# An antibody against a Nitrospirota HEPN domain-containing protein

Our target, a HEPN domain-containing protein from Nitrospirota: MTDGISQKDVHHALEILGLTLPVTSEDLERAKRVQLYTWNPARYANLTNHPTQYMQAYKKAEEMTRTIEAAYALLRAVLVPDTEG

Our starting binder, an antibody Fv: VH: QVQLQESGPGLVKPSETLSLTCTVSGGSISSGSYYWGWIRQPPGKGLEWIGSITHLGGADYNPSLKSRVTISVDTSKNQFSLKMNSMTAADTAVYYCARLDVYFVENSDDNPVEYFDYWGQGTLVTVSS VL: QSALTQPPSVSGAPGQRVAISCTGSSANIGAGYAVHWYQQLPRTAPKLLIYGNSNRPSGVPDRFSGSQSGTSASLVITGLQPEDEADYFCQSFDSSSAAEVFGTGTKVTVL

Here is the predicted structure of the unmutated complex.
Amino acid sequence: MTDGISQKDVHHALEILGLTLPVTSEDLERAKRVQLYTWNPARYANLTNHPTQYMQAYKKAEEMTRTIEAAYALLRAVLVPDTEG
Amino acid sequence: QVQLQESGPGLVKPSETLSLTCTVSGGSISSGSYYWGWIRQPPGKGLEWIGSITHLGGADYNPSLKSRVTISVDTSKNQFSLKMNSMTAADTAVYYCARLDVYFVENSDDNPVEYFDYWGQGTLVTVSS
Amino acid sequence: QSALTQPPSVSGAPGQRVAISCTGSSANIGAGYAVHWYQQLPRTAPKLLIYGNSNRPSGVPDRFSGSQSGTSASLVITGLQPEDEADYFCQSFDSSSAAEVFGTGTKVTVL
Repeated sequence: MTDGISQKDVHHALEILGLTLPVTSEDLERAKRVQLYTWNPARYANLTNHPTQYMQAYKKAEEMTRTIEAAYALLRAVLVPDTEG
Repeated sequence: QVQLQESGPGLVKPSETLSLTCTVSGGSISSGSYYWGWIRQPPGKGLEWIGSITHLGGADYNPSLKSRVTISVDTSKNQFSLKMNSMTAADTAVYYCARLDVYFVENSDDNPVEYFDYWGQGTLVTVSS
Repeated sequence: QSALTQPPSVSGAPGQRVAISCTGSSANIGAGYAVHWYQQLPRTAPKLLIYGNSNRPSGVPDRFSGSQSGTSASLVITGLQPEDEADYFCQSFDSSSAAEVFGTGTKVTVL
């Protein structure tokens, strides 16, 4: 994981989570929880009665959930090693 | 210091649509640091949560009102709004907009609860013919 | 028929202690949802007083304290002051109605 991680990858993950260095373990955990609350797919099922717009927003929210988890995993491995086991 | 101000008509006829706007100053909706909500209070009565919205337009509604409520956000104007269709006398209330954050219980992976840390002054909406 | 029930009123003399209960159920407080408290002075908007069961925002005096146990929560005011005369509301999430819910409200009267 860390062997293939660039500064560009870290910067991108920080942007996804809305974080800036320095980052504590507590900052990282809260950012993950907040972003998952923001992008909960249920919130985007109610944007419109148009099926196409509903599918786009809902699928984007599902994609963002996966993106947030990946950003969290990357930053945890690189910036806060062994703090959480 | 963030400030919130409700605006819109104070009188609405039965069966018509309420439209309210909340203007945010001293802070930015687009930052994504907070969420934005509507709460109402019938005169002399308690508080009822209407719904909340993210800066990205993701809304969550009180299921008891969901069929006739739409909350929207316009980050370019730093505003969010409430539309409520089919108004009746029972909808006469003071309507508040508010900023909110979410609380996560430390010993639980779930169970978020919204809390409203800054409120507008409120605007009375009367439904009368 | 609110999911969170509070006594309609409590009273105390200046300097005394008052407690306000917020009674919920296994679908809300008992399921682990935190409780928040608001103070509403006459003819004003509510103001956040306590969040996350027991946390005081900046500017809230330490004579206000909150706690939670089982399916209920409590707000305690010690050293009661005349300016504490207001309505107080608890708030949590209720999983059975899938909504943020406010308690029925308690008027505190300072004698």

The site is a largely helical surface where Val34, Tyr37, Trp39 and Tyr44 lie among three arginines, Arg30, Arg33 and Arg43. The antibody meets it through its heavy chain. We mark heavy and light chains H: and L:, leave target residues unprefixed, and number each chain sequentially.

Every structure and outcome here is a model's prediction, plausible but untested by experiment.

## The helical face around Val34 and Tyr37

Our first mutant combines H:T54E and H:F104D. H:Thr54, in CDR-H2, rests against Thr38 and Arg43 and hydrogen-bonds to Tyr44; H:Phe104, in CDR-H3, covers Arg33 and Val34. Following these replacements, predicted binding is weaker. The model cannot settle on a pose, but nearby arginines apparently do not make acids good substitutes for that packing.

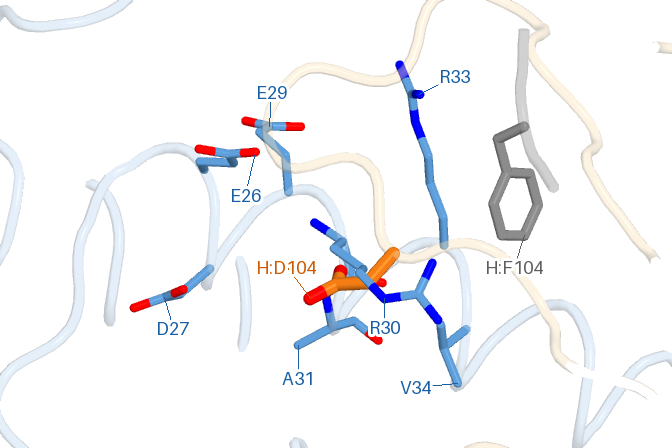
H:F104D superimposed near Arg30, Arg33 and Val34, with the old side chain gray, the new one orange and target residues blue. Here and below, any dashes link polar atoms that lie close in one sampled model; some don't hold up in repeat predictions, and the text doesn't count them.

We return to the start, still our running best, for H:F104Y and H:S108A. Besides the ring over Arg33 and Val34, this changes a serine that grazes Arg33. Against the running best, the predicted advantage goes heavily to the running best. The placement is uncertain, so contacts cannot explain why such modest changes cost so much.

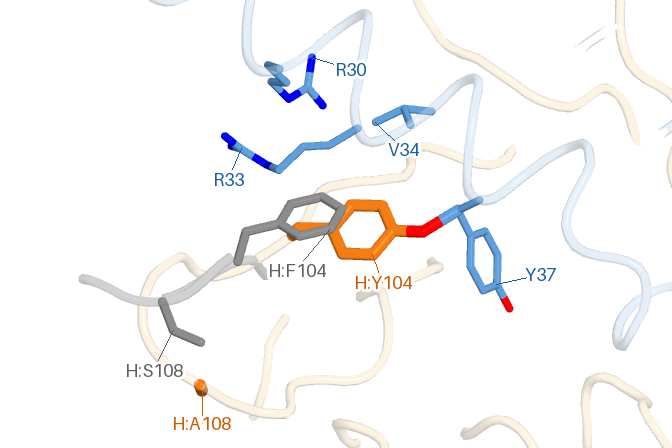
H:F104Y and H:S108A with Arg33, Val34 and Tyr37.

Next come H:Y61R and H:V102D. H:Tyr61 only brushes Asn46, while H:Val102 leans on Tyr37. The pair is likely a large setback. No reliable pose emerges; one suspect is the carboxylate, which is costly to strip of water beside an aromatic ring.

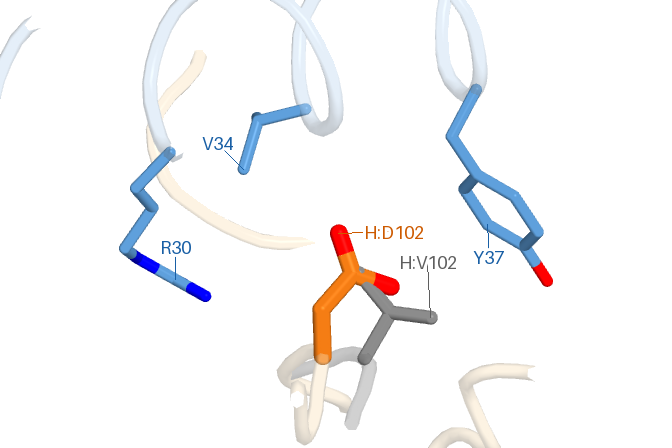
H:V102D superimposed near Arg30, Val34 and Tyr37.

## CDR-H2 and the Trp39 patch

H:T54Y, H:L56S and H:V102K alter the threonine by Thr38, the leucine against Trp39 and the valine against Tyr37. In the model, they appear highly detrimental to binding. The pose is unresolved, though trading hydrophobic side chains for polar ones plausibly hurts.

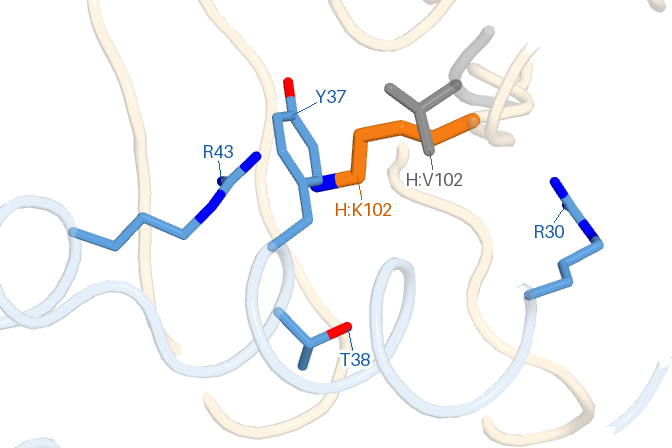
H:V102K superimposed near Tyr37, Thr38 and Arg43.

Now take H:L56T, H:G57A and H:Y61S. Beyond the leucine's contact with Trp39, little is touched: H:Gly57 skims Tyr44 and Leu47, and H:Tyr61 skims Asn46. According to the structural model, this mutant decreases binding. We get no dependable geometry, but threonine, like serine, offers a tryptophan less nonpolar surface than leucine does.

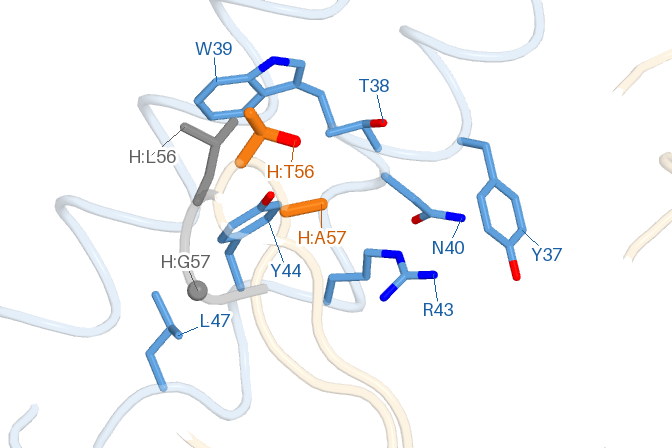
H:L56T and H:G57A superimposed near Trp39, Tyr44 and Leu47.

H:G57V, H:Y61M and H:V102A revisit those light contacts and the valine on Tyr37. With them, the binder is expected to bind much less tightly. Again the pose is unclear. Alanine may be too small, or the loop may need glycine's flexibility.

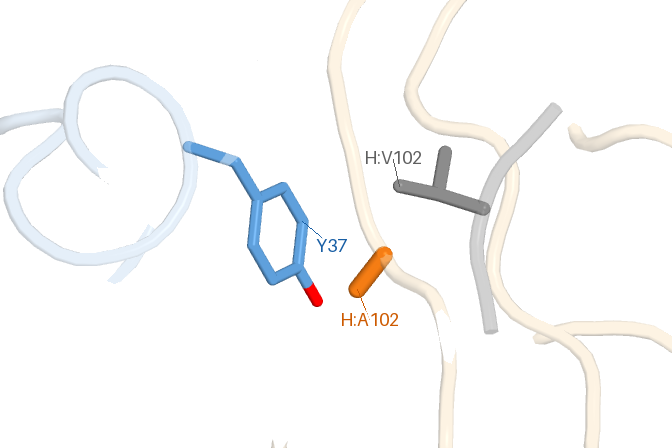
H:V102A beside Tyr37.

Consider H:L56I, H:G58R and H:D109E. H:Leu56 lies against Trp39, the H:Gly58 backbone hydrogen-bonds to Arg43, and H:Asp109 has no lasting target contact. Following these replacements, the binder is predicted to bind far more strongly, and it becomes the running best.

H:Ile56 keeps Trp39, and H:Arg58 lies along Thr38, Trp39 and Tyr44, hydrogen-bonding to the last. H:Glu109 makes no steady contact. The pose also shifts: H:Gly32 gains hydrogen bonds to Gly18 and Gln35, and H:His55 to the Glu15 backbone, while H:Thr54 loses its packing and H:Tyr35 its bond to the Val34 backbone. Arginine's long chain and flat tip suit aromatic neighbours, which may explain the gain, but all three replacements arrive together.

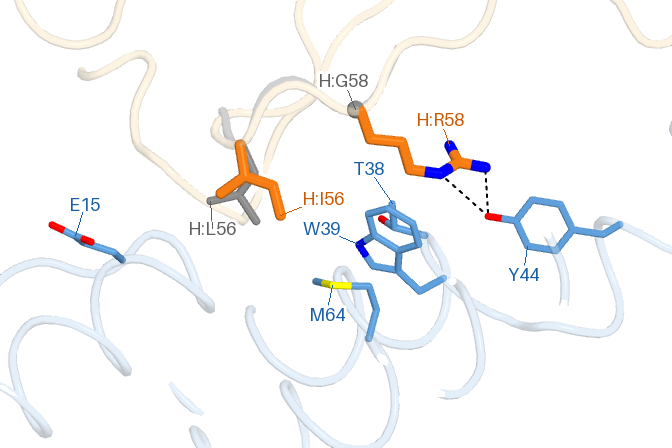
H:G58R and H:L56I, with the designs superimposed, near Thr38, Trp39 and Tyr44.

## CDR-H1 and the Gly18 edge

On that background we try H:S33L and H:V102I. H:Ser33 hardly reaches Arg30 and Val34; H:Val102 contacts Tyr37 and hydrogen-bonds to Arg30 through its backbone. Against the running best, the predicted advantage goes to the mutant, and we carry both replacements forward. H:Leu33 settles against Gly18 and Ala31, its backbone bonding to Arg30, while H:Ile102 now rests on Val34. Small target residues leave room for larger hydrophobic partners, so better filling is a reasonable inference.

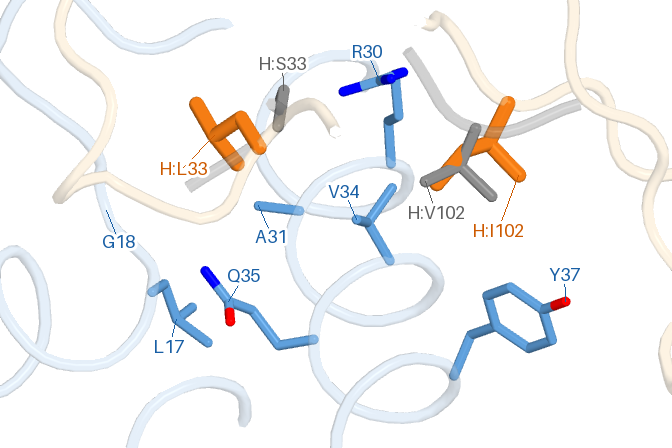
H:S33L and H:V102I among Gly18, Arg30, Ala31, Val34 and Tyr37.

Then H:S31R and H:E114K. H:Ser31 sits against Gly18 with a backbone hydrogen bond to Gln35, and H:Glu114 now only grazes Tyr37. This pair is likely a major setback in the model. H:Arg31 bonds to Thr20 instead of the serine's partners. H:Lys114 bonds to Tyr37 but puts positive charge near Arg43. Repulsion and the lost fit probably outweigh the new bonds.

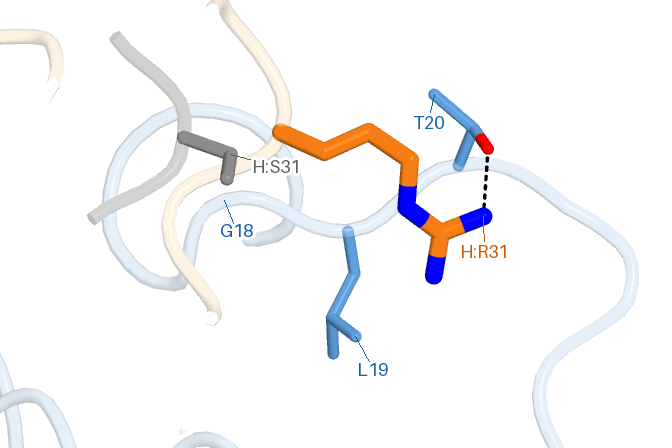
H:S31R near Gly18, Leu19 and Thr20.

H:Y34H, H:Y35D and H:R58K change a tyrosine brushing Arg30, a tyrosine that contacts Tyr37 and bonds to Thr38, and the arginine on Tyr44. They appear very detrimental to predicted binding. Neither H:His34 nor H:Asp35 holds a contact, and H:Lys58 leaves Tyr44 for Leu47, close to the like charge of Arg43. Added packing by H:Leu33 on Val34 and H:Ile56 on Tyr44 does not compensate. Positive charge alone seems insufficient at H:58.

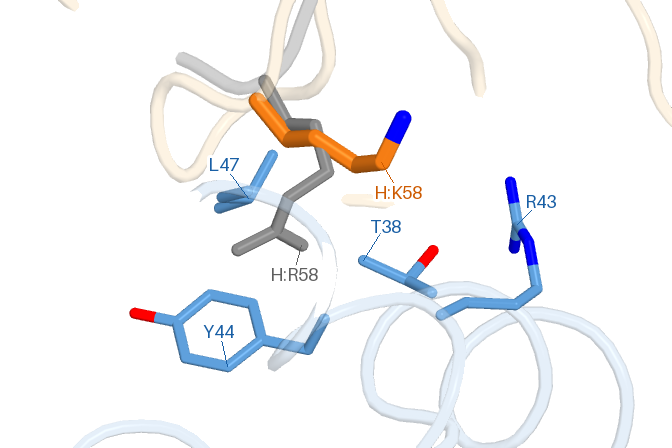
H:R58K near Arg43, Tyr44 and Leu47.

## Arg30, Arg33 and Gln35

Now H:T54H, H:D101W and H:F104D. H:Thr54 is just in reach of Thr38, H:Asp101 forms a salt bridge with Arg30, and H:Phe104 spans Arg33, Val34 and Tyr37. According to the structural model, binding drops sharply. H:His54 contacts Thr38 and bonds to Gln35, H:Trp101 lies against Arg30, and H:Asp104 offers only a backbone bond to Arg33. These seem poor returns for a salt bridge and a well-seated ring.

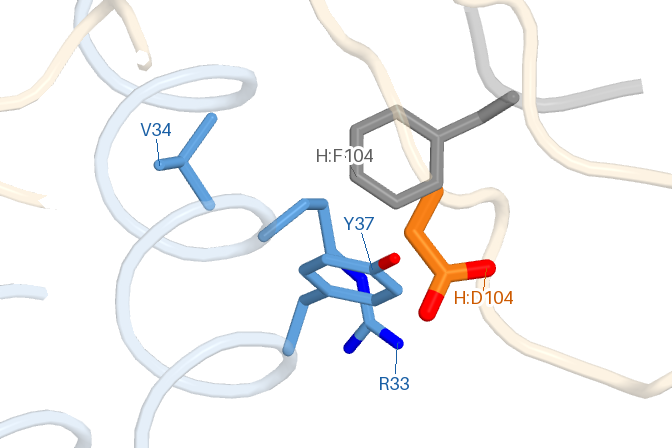
H:F104D with Arg33, Val34 and Tyr37.

H:S31T, H:Y34R and H:D101L replace the serine on Gly18, the tyrosine near Arg30 and that arginine's salt-bridge partner. With these, the binder is expected to bind far less tightly. The pose is uncertain, but removing an acid while adding a base plausibly sits badly with Arg30.

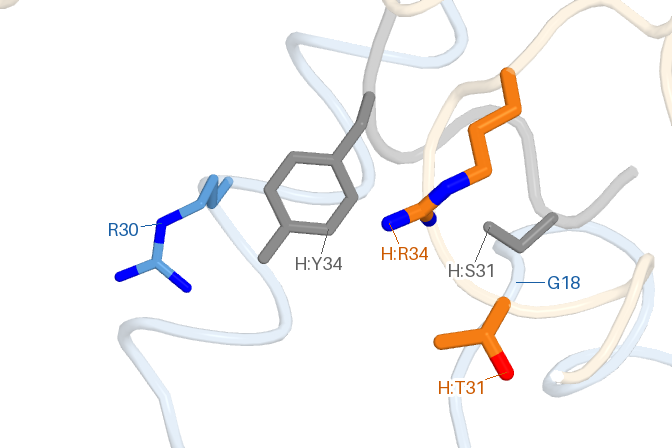
H:S31T and H:Y34R near Gly18 and Arg30.

We move to H:H55M, H:I102R and H:F104L. H:His55 now lightly touches Gln35 and Thr38, while H:Ile102 and H:Phe104 share Val34. Following these replacements, predicted binding is much weaker. With no trustworthy pose, we can only infer that Val34 is poorly served by a charged neighbour and the loss of the ring.

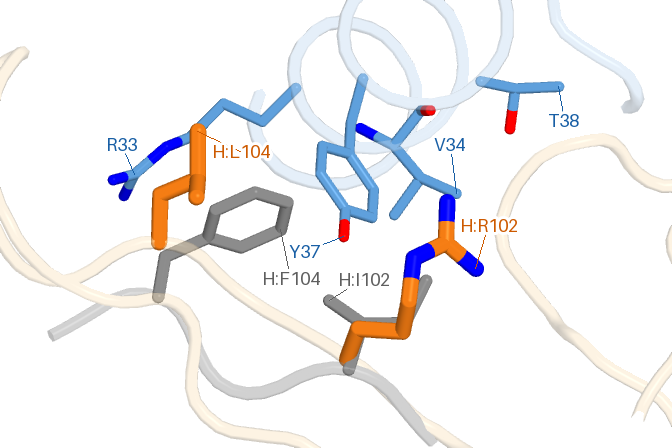
H:I102R and H:F104L superimposed near Arg33, Val34 and Tyr37.

H:H55E and H:E109G change that same histidine and a glutamate that just skims Arg33. In predicted binding, the running best has a wide advantage. H:Glu55 still grazes Gln35, and H:Gly109 has no stable contact. Such small contact changes do not explain the result.

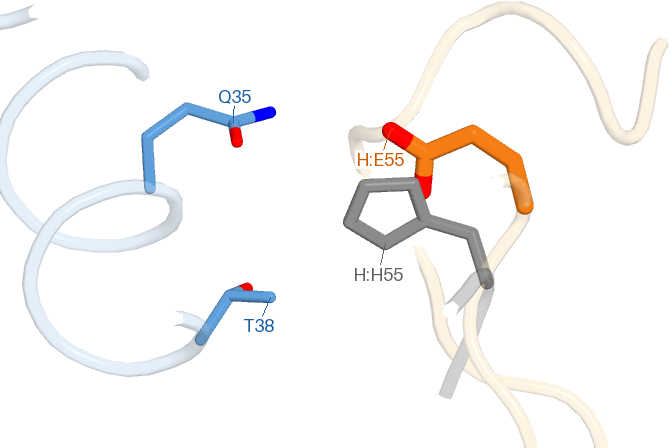
H:H55E beside Gln35 and Thr38.

H:Y35E and H:F104H replace two rings that meet Tyr37, one also bonding to Thr38, the other covering Arg33 and Val34. Together they are likely a severe setback. The model finds no firm placement; presumably these more polar side chains cover the helix less well.

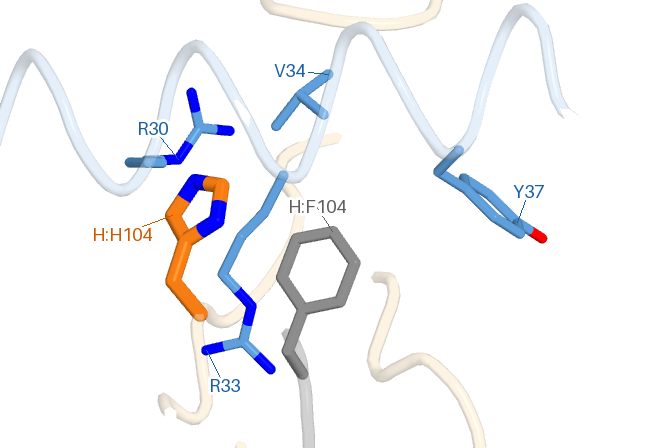
H:F104H superimposed near Arg33, Val34 and Tyr37.

H:G32S and H:F104Q change a glycine lying lightly against Val34, Gln35 and Thr38, along with the same phenylalanine. The pair appears strongly detrimental to modelled binding. The pose is again undetermined. Serine may crowd the helix, and glutamine lacks the ring's broad nonpolar face.

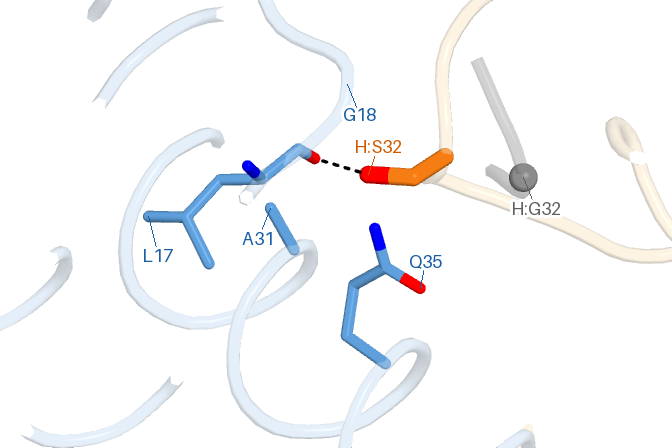
H:G32S near Leu17, Gly18, Ala31 and Gln35.

## The whole interface

The best design overall carries H:S33L, H:L56I, H:G58R, H:V102I and H:D109E. It is predicted to bind far better than the start, with moderate confidence in its interface.

Its sequence: VH: QVQLQESGPGLVKPSETLSLTCTVSGGSISSGLYYWGWIRQPPGKGLEWIGSITHIGRADYNPSLKSRVTISVDTSKNQFSLKMNSMTAADTAVYYCARLDIYFVENSEDNPVEYFDYWGQGTLVTVSS VL: QSALTQPPSVSGAPGQRVAISCTGSSANIGAGYAVHWYQQLPRTAPKLLIYGNSNRPSGVPDRFSGSQSGTSASLVITGLQPEDEADYFCQSFDSSSAAEVFGTGTKVTVL

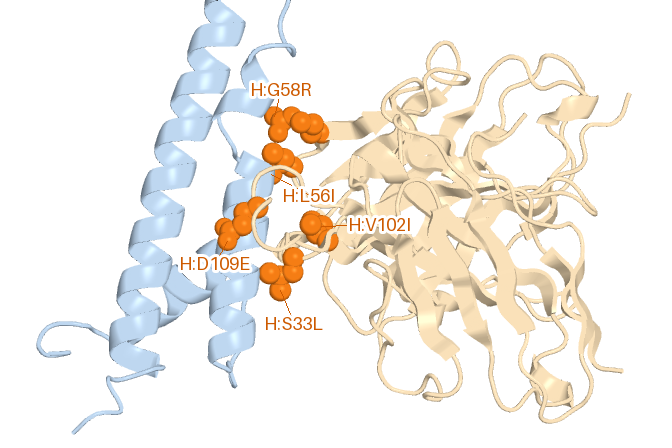
The final complex, with the target pale blue, the binder pale orange and side chains that differ from the start as orange spheres.

So what does this target want? The predictions favor hydrophobic cover along its helix: leucine at H:33 over Gly18 and Ala31, isoleucine at H:102 on Val34, phenylalanine at H:104 across Arg33, Val34 and Tyr37, and isoleucine at H:56 against Thr38 and Trp39. H:Tyr35 and H:Pro112 also flank Tyr37. Around these, they favor specific polar partners: aspartate at H:101 for Arg30, arginine at H:58 for Tyr44, the H:Tyr35 hydrogen bond to Thr38, and a small serine at H:31 by Gly18 and Gln35.

They disfavor charged or undersized residues at H:102, small polar ones at H:56, acids at H:35, lysines near Arg43, and every substitute tried for H:Phe104, even tyrosine. Because replacements always come in groups, each of these preferences remains an inference.